The target is a bacterial TIGR04076 family protein: MGEDQVRDIVKQIVDITDEDWETFKTGSPGVYKFFTQIEQVGKHRIVAEVIESHYCAAGLKKGQKIVIEGGALIPEKSTAPLCMRAIGPLTGFVNTILEKIVDGQDPNDRVFKVAECLDPGLEAGGLGKVKFAVRTEPM

The binder starts as this nanobody: QVQLQESGGGLVQPGGSLRLSCAASGSIAGIQKNGWYRQPPGKQREWVATIDIGDGTNYADSVKGRFAISRDNAKNTVYLQMNDLKPEDTAVYYCNALEHFYFSWGQGTQVTVSS

The two are predicted to dock like this:
Amino acid sequence: MGEDQVRDIVKQIVDITDEDWETFKTGSPGVYKFFTQIEQVGKHRIVAEVIESHYCAAGLKKGQKIVIEGGALIPEKSTAPLCMRAIGPLTGFVNTILEKIVDGQDPNDRVFKVAECLDPGLEAGGLGKVKFAVRTEPM
Amino acid sequence: QVQLQESGGGLVQPGGSLRLSCAASGSIAGIQKNGWYRQPPGKQREWVATIDIGDGTNYADSVKGRFAISRDNAKNTVYLQMNDLKPEDTAVYYCNALEHFYFSWGQGTQVTVSS
Repeated sequence: MGEDQVRDIVKQIVDITDEDWETFKTGSPGVYKFFTQIEQVGKHRIVAEVIESHYCAAGLKKGQKIVIEGGALIPEKSTAPLCMRAIGPLTGFVNTILEKIVDGQDPNDRVFKVAECLDPGLEAGGLGKVKFAVRTEPM
Repeated sequence: QVQLQESGGGLVQPGGSLRLSCAASGSIAGIQKNGWYRQPPGKQREWVATIDIGDGTNYADSVKGRFAISRDNAKNTVYLQMNDLKPEDTAVYYCNALEHFYFSWGQGTQVTVSS
């Protein structure tokens, strides 16, 4: 993708001024690379699916999903309660997936595919434990 | 999926006007921005205008004051009113829709400005 095409996409997405574009282009090479791959990023939906739930006070149940698109949590496509103790641990998975997409790698080929909520579970001094399988799907 | 269909292109004399339409269908509830791009003969596609969900608009400098983007939510249609058309506005015009970073594109409609 050429520079003019990246600029036009960034202007559509965030309405950047010409002056700030010049600052961004030279000062933010990593984020510039992200925008050169933005259409590939946009073709993926991130899904965190509950695969285990034990005594969850927020009411998460096996089979429910938290849906993330373009780094944003999408409540209307999510079937799970959006518990903050679950969302926090998901941020690392989301960032790793985005980095893989930007680098042209398979975003489902990761060292860790399962996230846990912050509650350590009954045997570890907590109570409710939720586990998510985190994957990408086509948009 | 979002499907987009442009209409309203054609041949017009310099100084004339056209209104392009972009009808959206399918899974449209998540669209946050709509835009128009154009591809002049022998050139790359370039951005023309954007409208967001709050009706905020932005335009390329080359069309400011001459073009106006608008939206009719009841018809799921986005418009580009093009006034004071010039030969350099000759291009295939494409509409798009953005759901976060997912881009959906129409097939394009030809606008030709010549005597």

The site combines helices and loops. Target Q12 hydrogen-bonds with binder Y37 and N96, while binder F101, in CDR3, sits in a greasy patch formed by target I13, F34, I38 and G70. Numbering runs sequentially along each chain, not by an antibody scheme.

All structures and outcomes here come from computational prediction, not measurement. Each variant is built on and compared with the reference, the best design so far.

Variant N34T/N96S/F101K/F103L has far lower predicted affinity than the starting reference. No reliable pose emerges, so only the old contacts offer clues. Lysine at binder 101 would bring a charge into the greasy patch, and serine at 96 may be too short to reach target Q12.

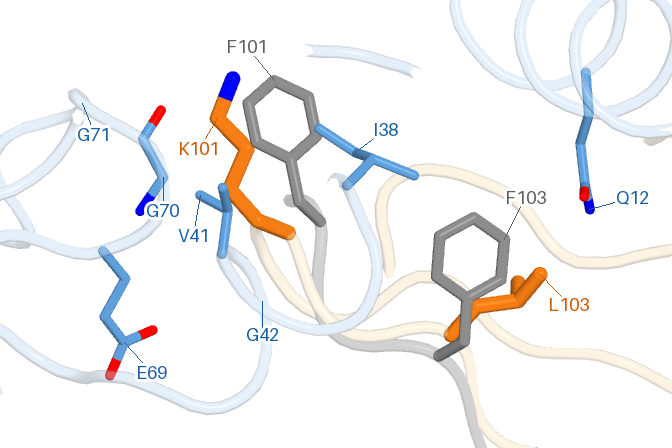
F101K/F103L laid onto the reference pose near target Q12, I38 and G70, with old side chains gray, new ones orange and target residues blue. Throughout, dashed lines are the polar contacts of just the one model drawn; the text follows the consensus of the predictions, so the two can differ.

With I53L/N58K/E99L/Y102G, modelled binding appears greatly diminished, and the pose is uncertain. Leucine cannot keep binder E99's salt bridge to target K77, and glycine removes the ring that rests on target G42 and M139. Binder N58's hydrogen bond to target D15 is also at risk.

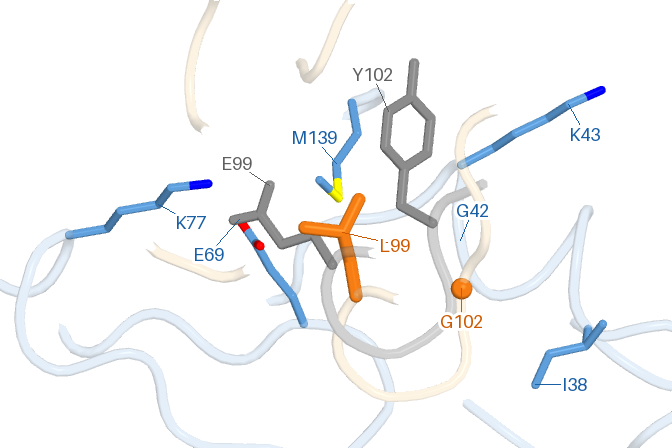
Y102G/E99L beside target G42, E69, K77 and M139.

If the binder carries K33R/N96I/L98W/F103L, it is expected to bind much less strongly. The complex cannot be placed with confidence. Isoleucine cannot replace binder N96's hydrogen bond to target Q12, and tryptophan may crowd a spot where binder L98 only grazes target I13.

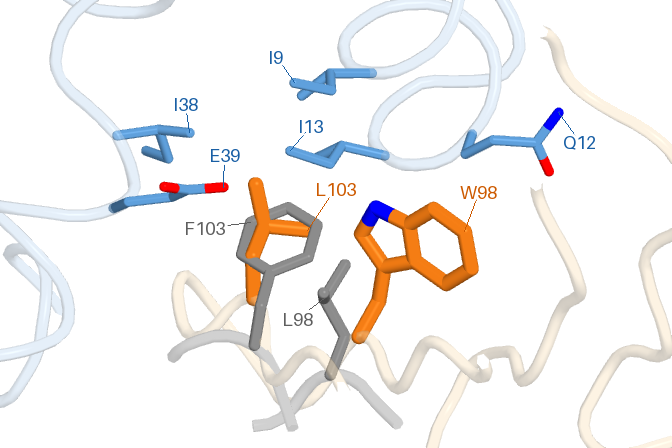
F103L/L98W near target Q12, I13 and E39.

For this complex, G35S/T50E/F101M/F103L is predicted to reduce affinity sharply, leaving no dependable pose. Binder G35 and T50 both lie against target Q12, the glycine only lightly, so added bulk and charge there could disturb the glutamine's hydrogen bonds. Losing the CDR3 phenylalanines may also cost packing.

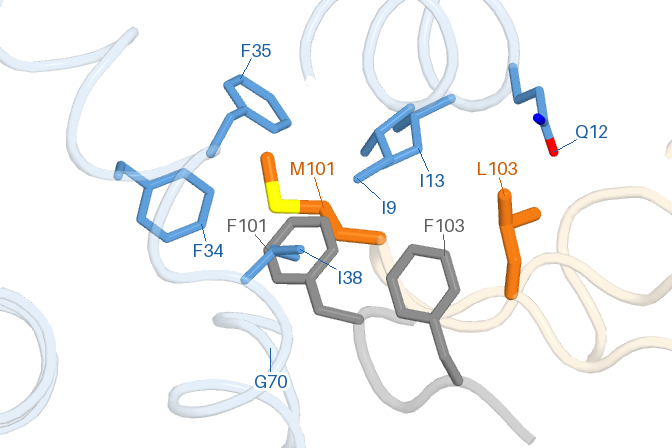
F101M/F103L among target I9, I13, F34 and I38.

Between the reference and A29S/N34F/I53S/F101Y, the better predicted binder is the reference. Binder Y101 touches the same patch as phenylalanine, F34 only skims target Q12, and binder positions 29 and 53 still lack steady contacts. The contacts do not explain the loss, though a hydroxyl may suit the greasy patch poorly.

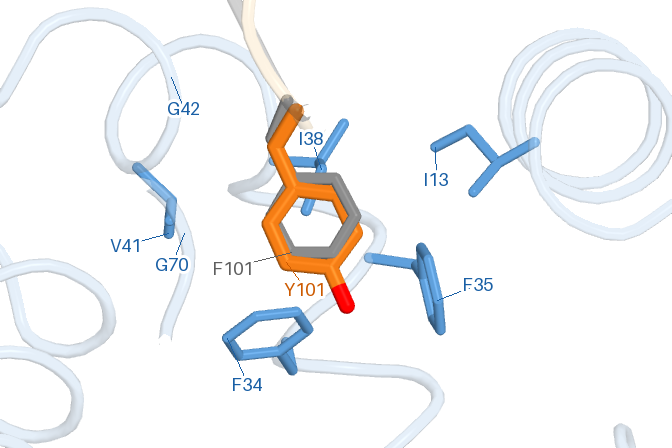
F101Y with target I13, F34, I38 and G70.

Variant G35S/Y102I shows a large drop in computed affinity. Without a trustworthy pose, either change could be responsible: serine adds a side chain close to target Q12, and branched isoleucine may fit target G42 and M139 less well than a flat ring.

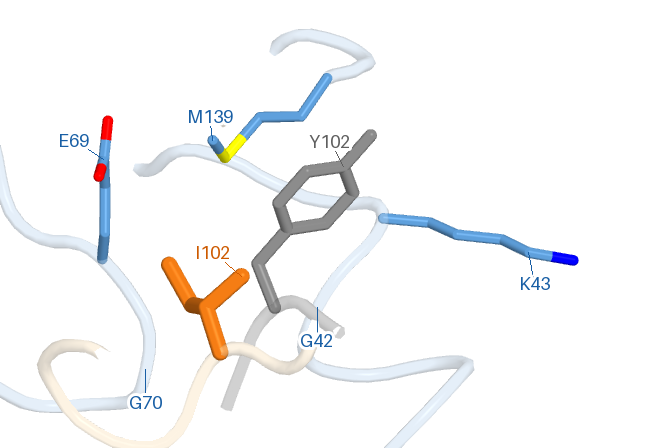
Y102I beside target G42, K43 and M139.

In the presence of F101Y/Y102R, predicted binding appears diminished. Binder Y101 keeps the patch, but R102 holds on to target M139 without G42. Binder E99 also loses its salt bridge to target K77, and binder F103 moves from target E39 to I13. Both variants with F101Y have now lost, which casts suspicion on the hydroxyl without isolating it.

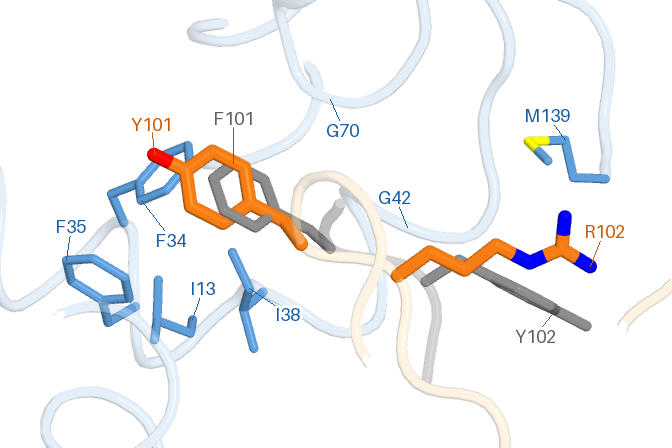
F101Y/Y102R near target F34, I38, G42 and M139.

Given N58K/Y102R, the nanobody is expected to bind far more weakly, and no clear pose forms. Lysine at binder 58 might seem a natural partner for acidic target D15, but it replaces an asparagine that already hydrogen-bonds and packs there. Opposite charges alone do not seem to be enough.

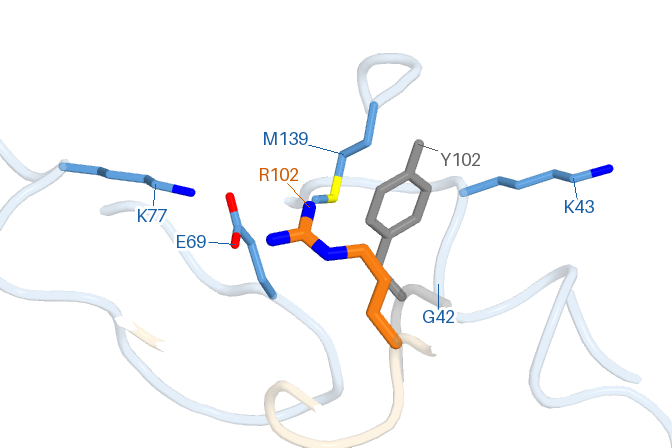
Y102R with target G42, E69 and M139.

For the binder on this target, K33N/N58R/F101L/Y102R is predicted to enhance affinity, and it becomes the reference. Binder N33 hydrogen-bonds to the side chain and backbone of target Q12, where lysine engaged target I13. Binder R58 gives up the hydrogen bond to target D15 but still leans on it, and now bonds to the backbone of target K11 and Q12. Arginine's broad tip is well suited to bridging backbone carbonyls.

Binder L101 keeps the greasy patch, and R102 covers target G42 and M139. Binder F103 leaves target E39 for Q12 and I13, while binder E99 loses both its salt bridge and its unfavorable closeness to target E69. The new hydrogen bonds plausibly help, but no single change can take the credit.

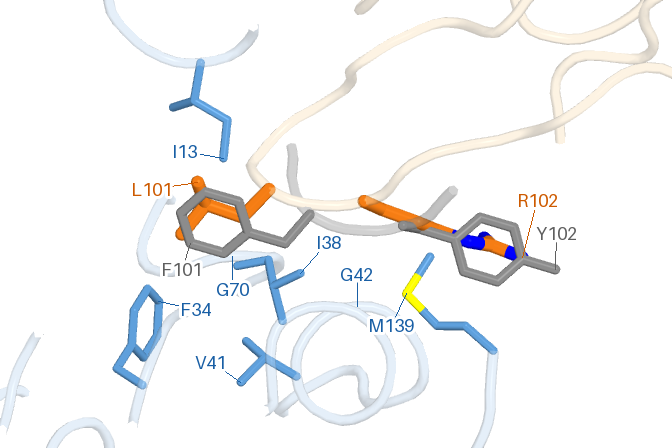
F101L/Y102R among target I13, F34, I38, G42 and M139.

Of the new reference and N33E/N34Y/R58K/F103Q, the reference is by far the better predicted binder. The variant has no settled pose. Lysine probably cannot reproduce binder R58's backbone bridging, glutamate alters a partner of target Q12, and glutamine removes the ring lying across target I9, Q12 and I13.

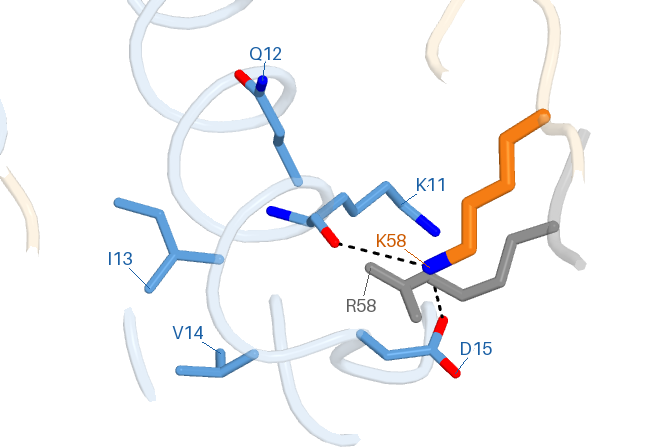
R58K alongside target K11 through D15.

Variant G35R/N96D/L98I/H100S falls far below the reference in predicted affinity, with its placement unresolved. Arginine at binder 35 and aspartate at 96 would put bulk and charge around target Q12. Serine would probably also give up binder H100's packing against target E69 and I74.

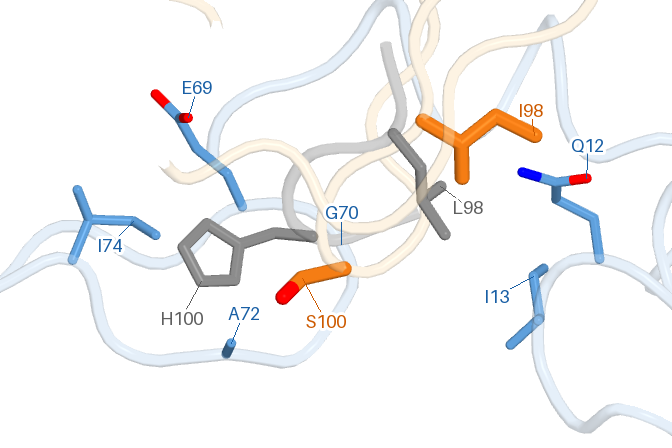
H100S/L98I near target I13, E69 and I74.

With N33A/T50S/L101F/R102N, computed binding appears much weaker. Binder positions 101 and 102 keep their partners, but target Q12 loses support: binder A33 makes no hydrogen bonds to it, S50 hardly reaches it, and F103 no longer rests on it. Binder E99 also returns close to target E69. The looser hold on Q12 is a likely contributor.

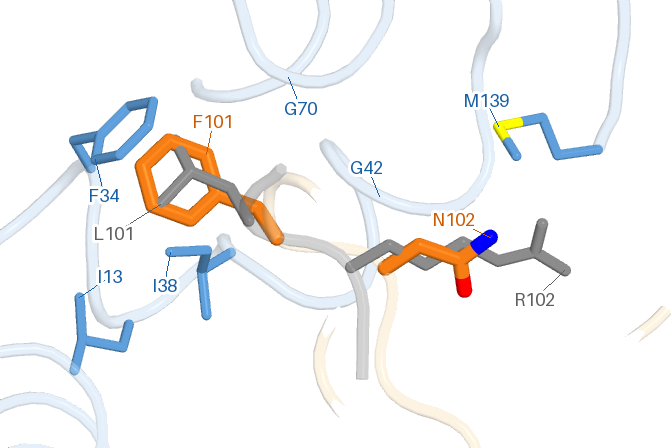
L101F/R102N beside target F34, I38, G42 and M139.

If the binder takes A29S/L98N, it is predicted to bind more strongly, and both changes join the reference. Binder S29 just brushes target E76, where alanine had no steady contact. Binder N98 trades leucine's packing on target I13 for light contact with Q12 and I13.

The benefit may therefore be indirect. Binder R58 gains hydrogen bonds to the backbone of target I13 and V14, and binder W47 settles against target Q12. In exchange, Q12 loses its backbone bond to binder N33 and its packing with binder Y37.

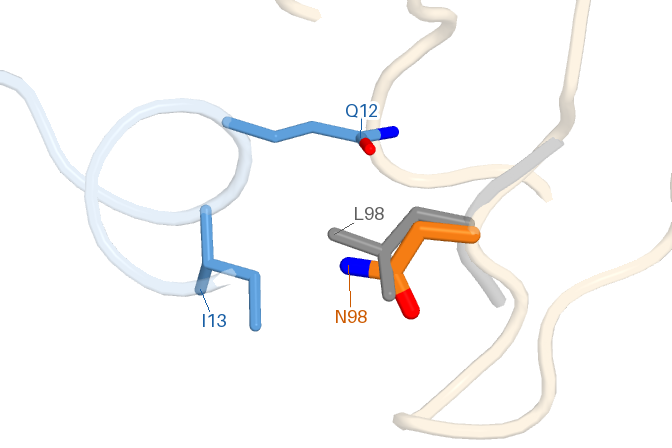
L98N next to target Q12 and I13.

In this complex, G30L/R102S is predicted to be strongly affinity-reducing. Binder L30 gains contact with target E76, and binder L101 with target I13. However, binder S102 offers only a hydrogen bond to the backbone of target G42, whereas arginine packs against G42 and M139 and bonds to the M139 backbone. The recent gains at binder W47 and R58 disappear too, suggesting a shift across the interface.

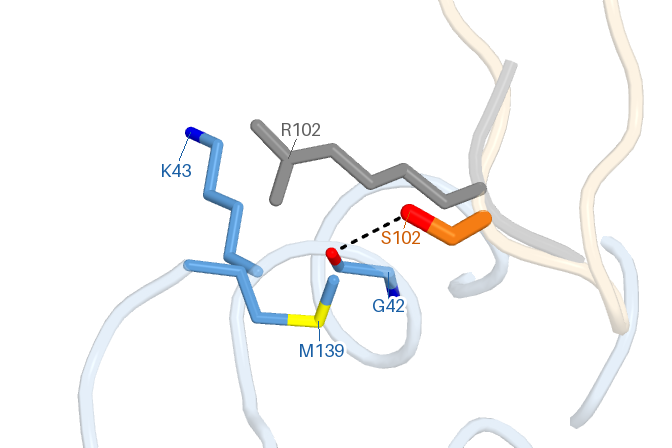
R102S with target G42, K43 and M139.

Between the reference and S29L/N34Q/T50S/N98L, predicted binding favors the reference by a wide margin. Binder L29 loses serine's faint contact with target E76, while binder Q34 and S50 meet target Q12 much as before. Binder L98 and Y37 even regain packing on target I13 and Q12, respectively. These contacts do not account for so large a drop, although it is consistent with binder S29, N98 or both being useful.

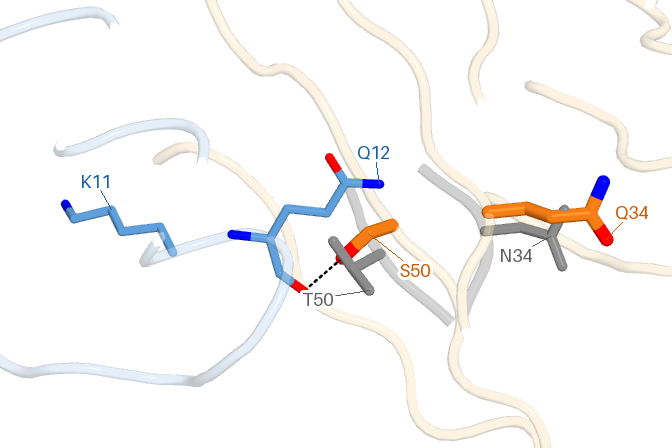
T50S/N34Q near target K11 and Q12.

The best design carries A29S/K33N/N58R/L98N/F101L/Y102R, has a confidently modelled interface, and is predicted to bind far better than the start: QVQLQESGGGLVQPGGSLRLSCAASGSISGIQNNGWYRQPPGKQREWVATIDIGDGTRYADSVKGRFAISRDNAKNTVYLQMNDLKPEDTAVYYCNANEHLRFSWGQGTQVTVSS

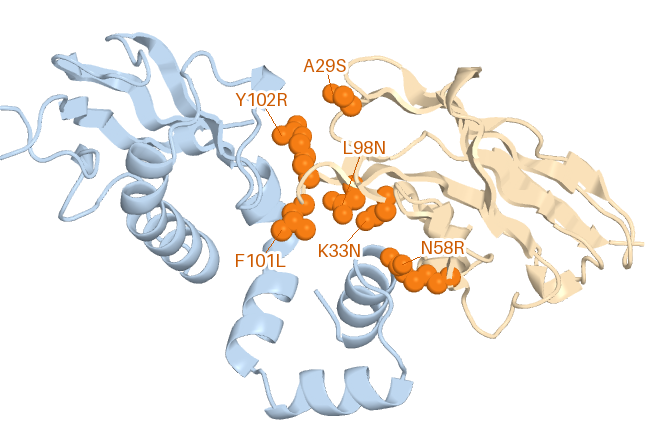
The whole final complex, with the target pale blue, the binder pale orange and side chains that differ from the start as orange spheres.

The predictions favor a binder that surrounds target Q12, with neutral hydrogen-bonding partners at binder N33, Y37 and N96 and packing from W47, T50 and F103. They favor arginine at binder 58, bonding along the target backbone from K11 to V14. In CDR3, they favor a nonpolar leucine at 101 against target F34, I38 and G70, a long arginine at 102 reaching target G42 and M139, and the ring of binder H100 against target E69 and I74. Small polar residues at binder 29 and 98 help as a pair, despite making little contact.

Because every variant combines changes, the warnings are inferences. On the binder, the predictions argue against enlarging G35, adding charge around target Q12, placing lysine at 58, putting a charge or hydroxyl at 101, shortening 102, and giving up the aromatic ring at 103.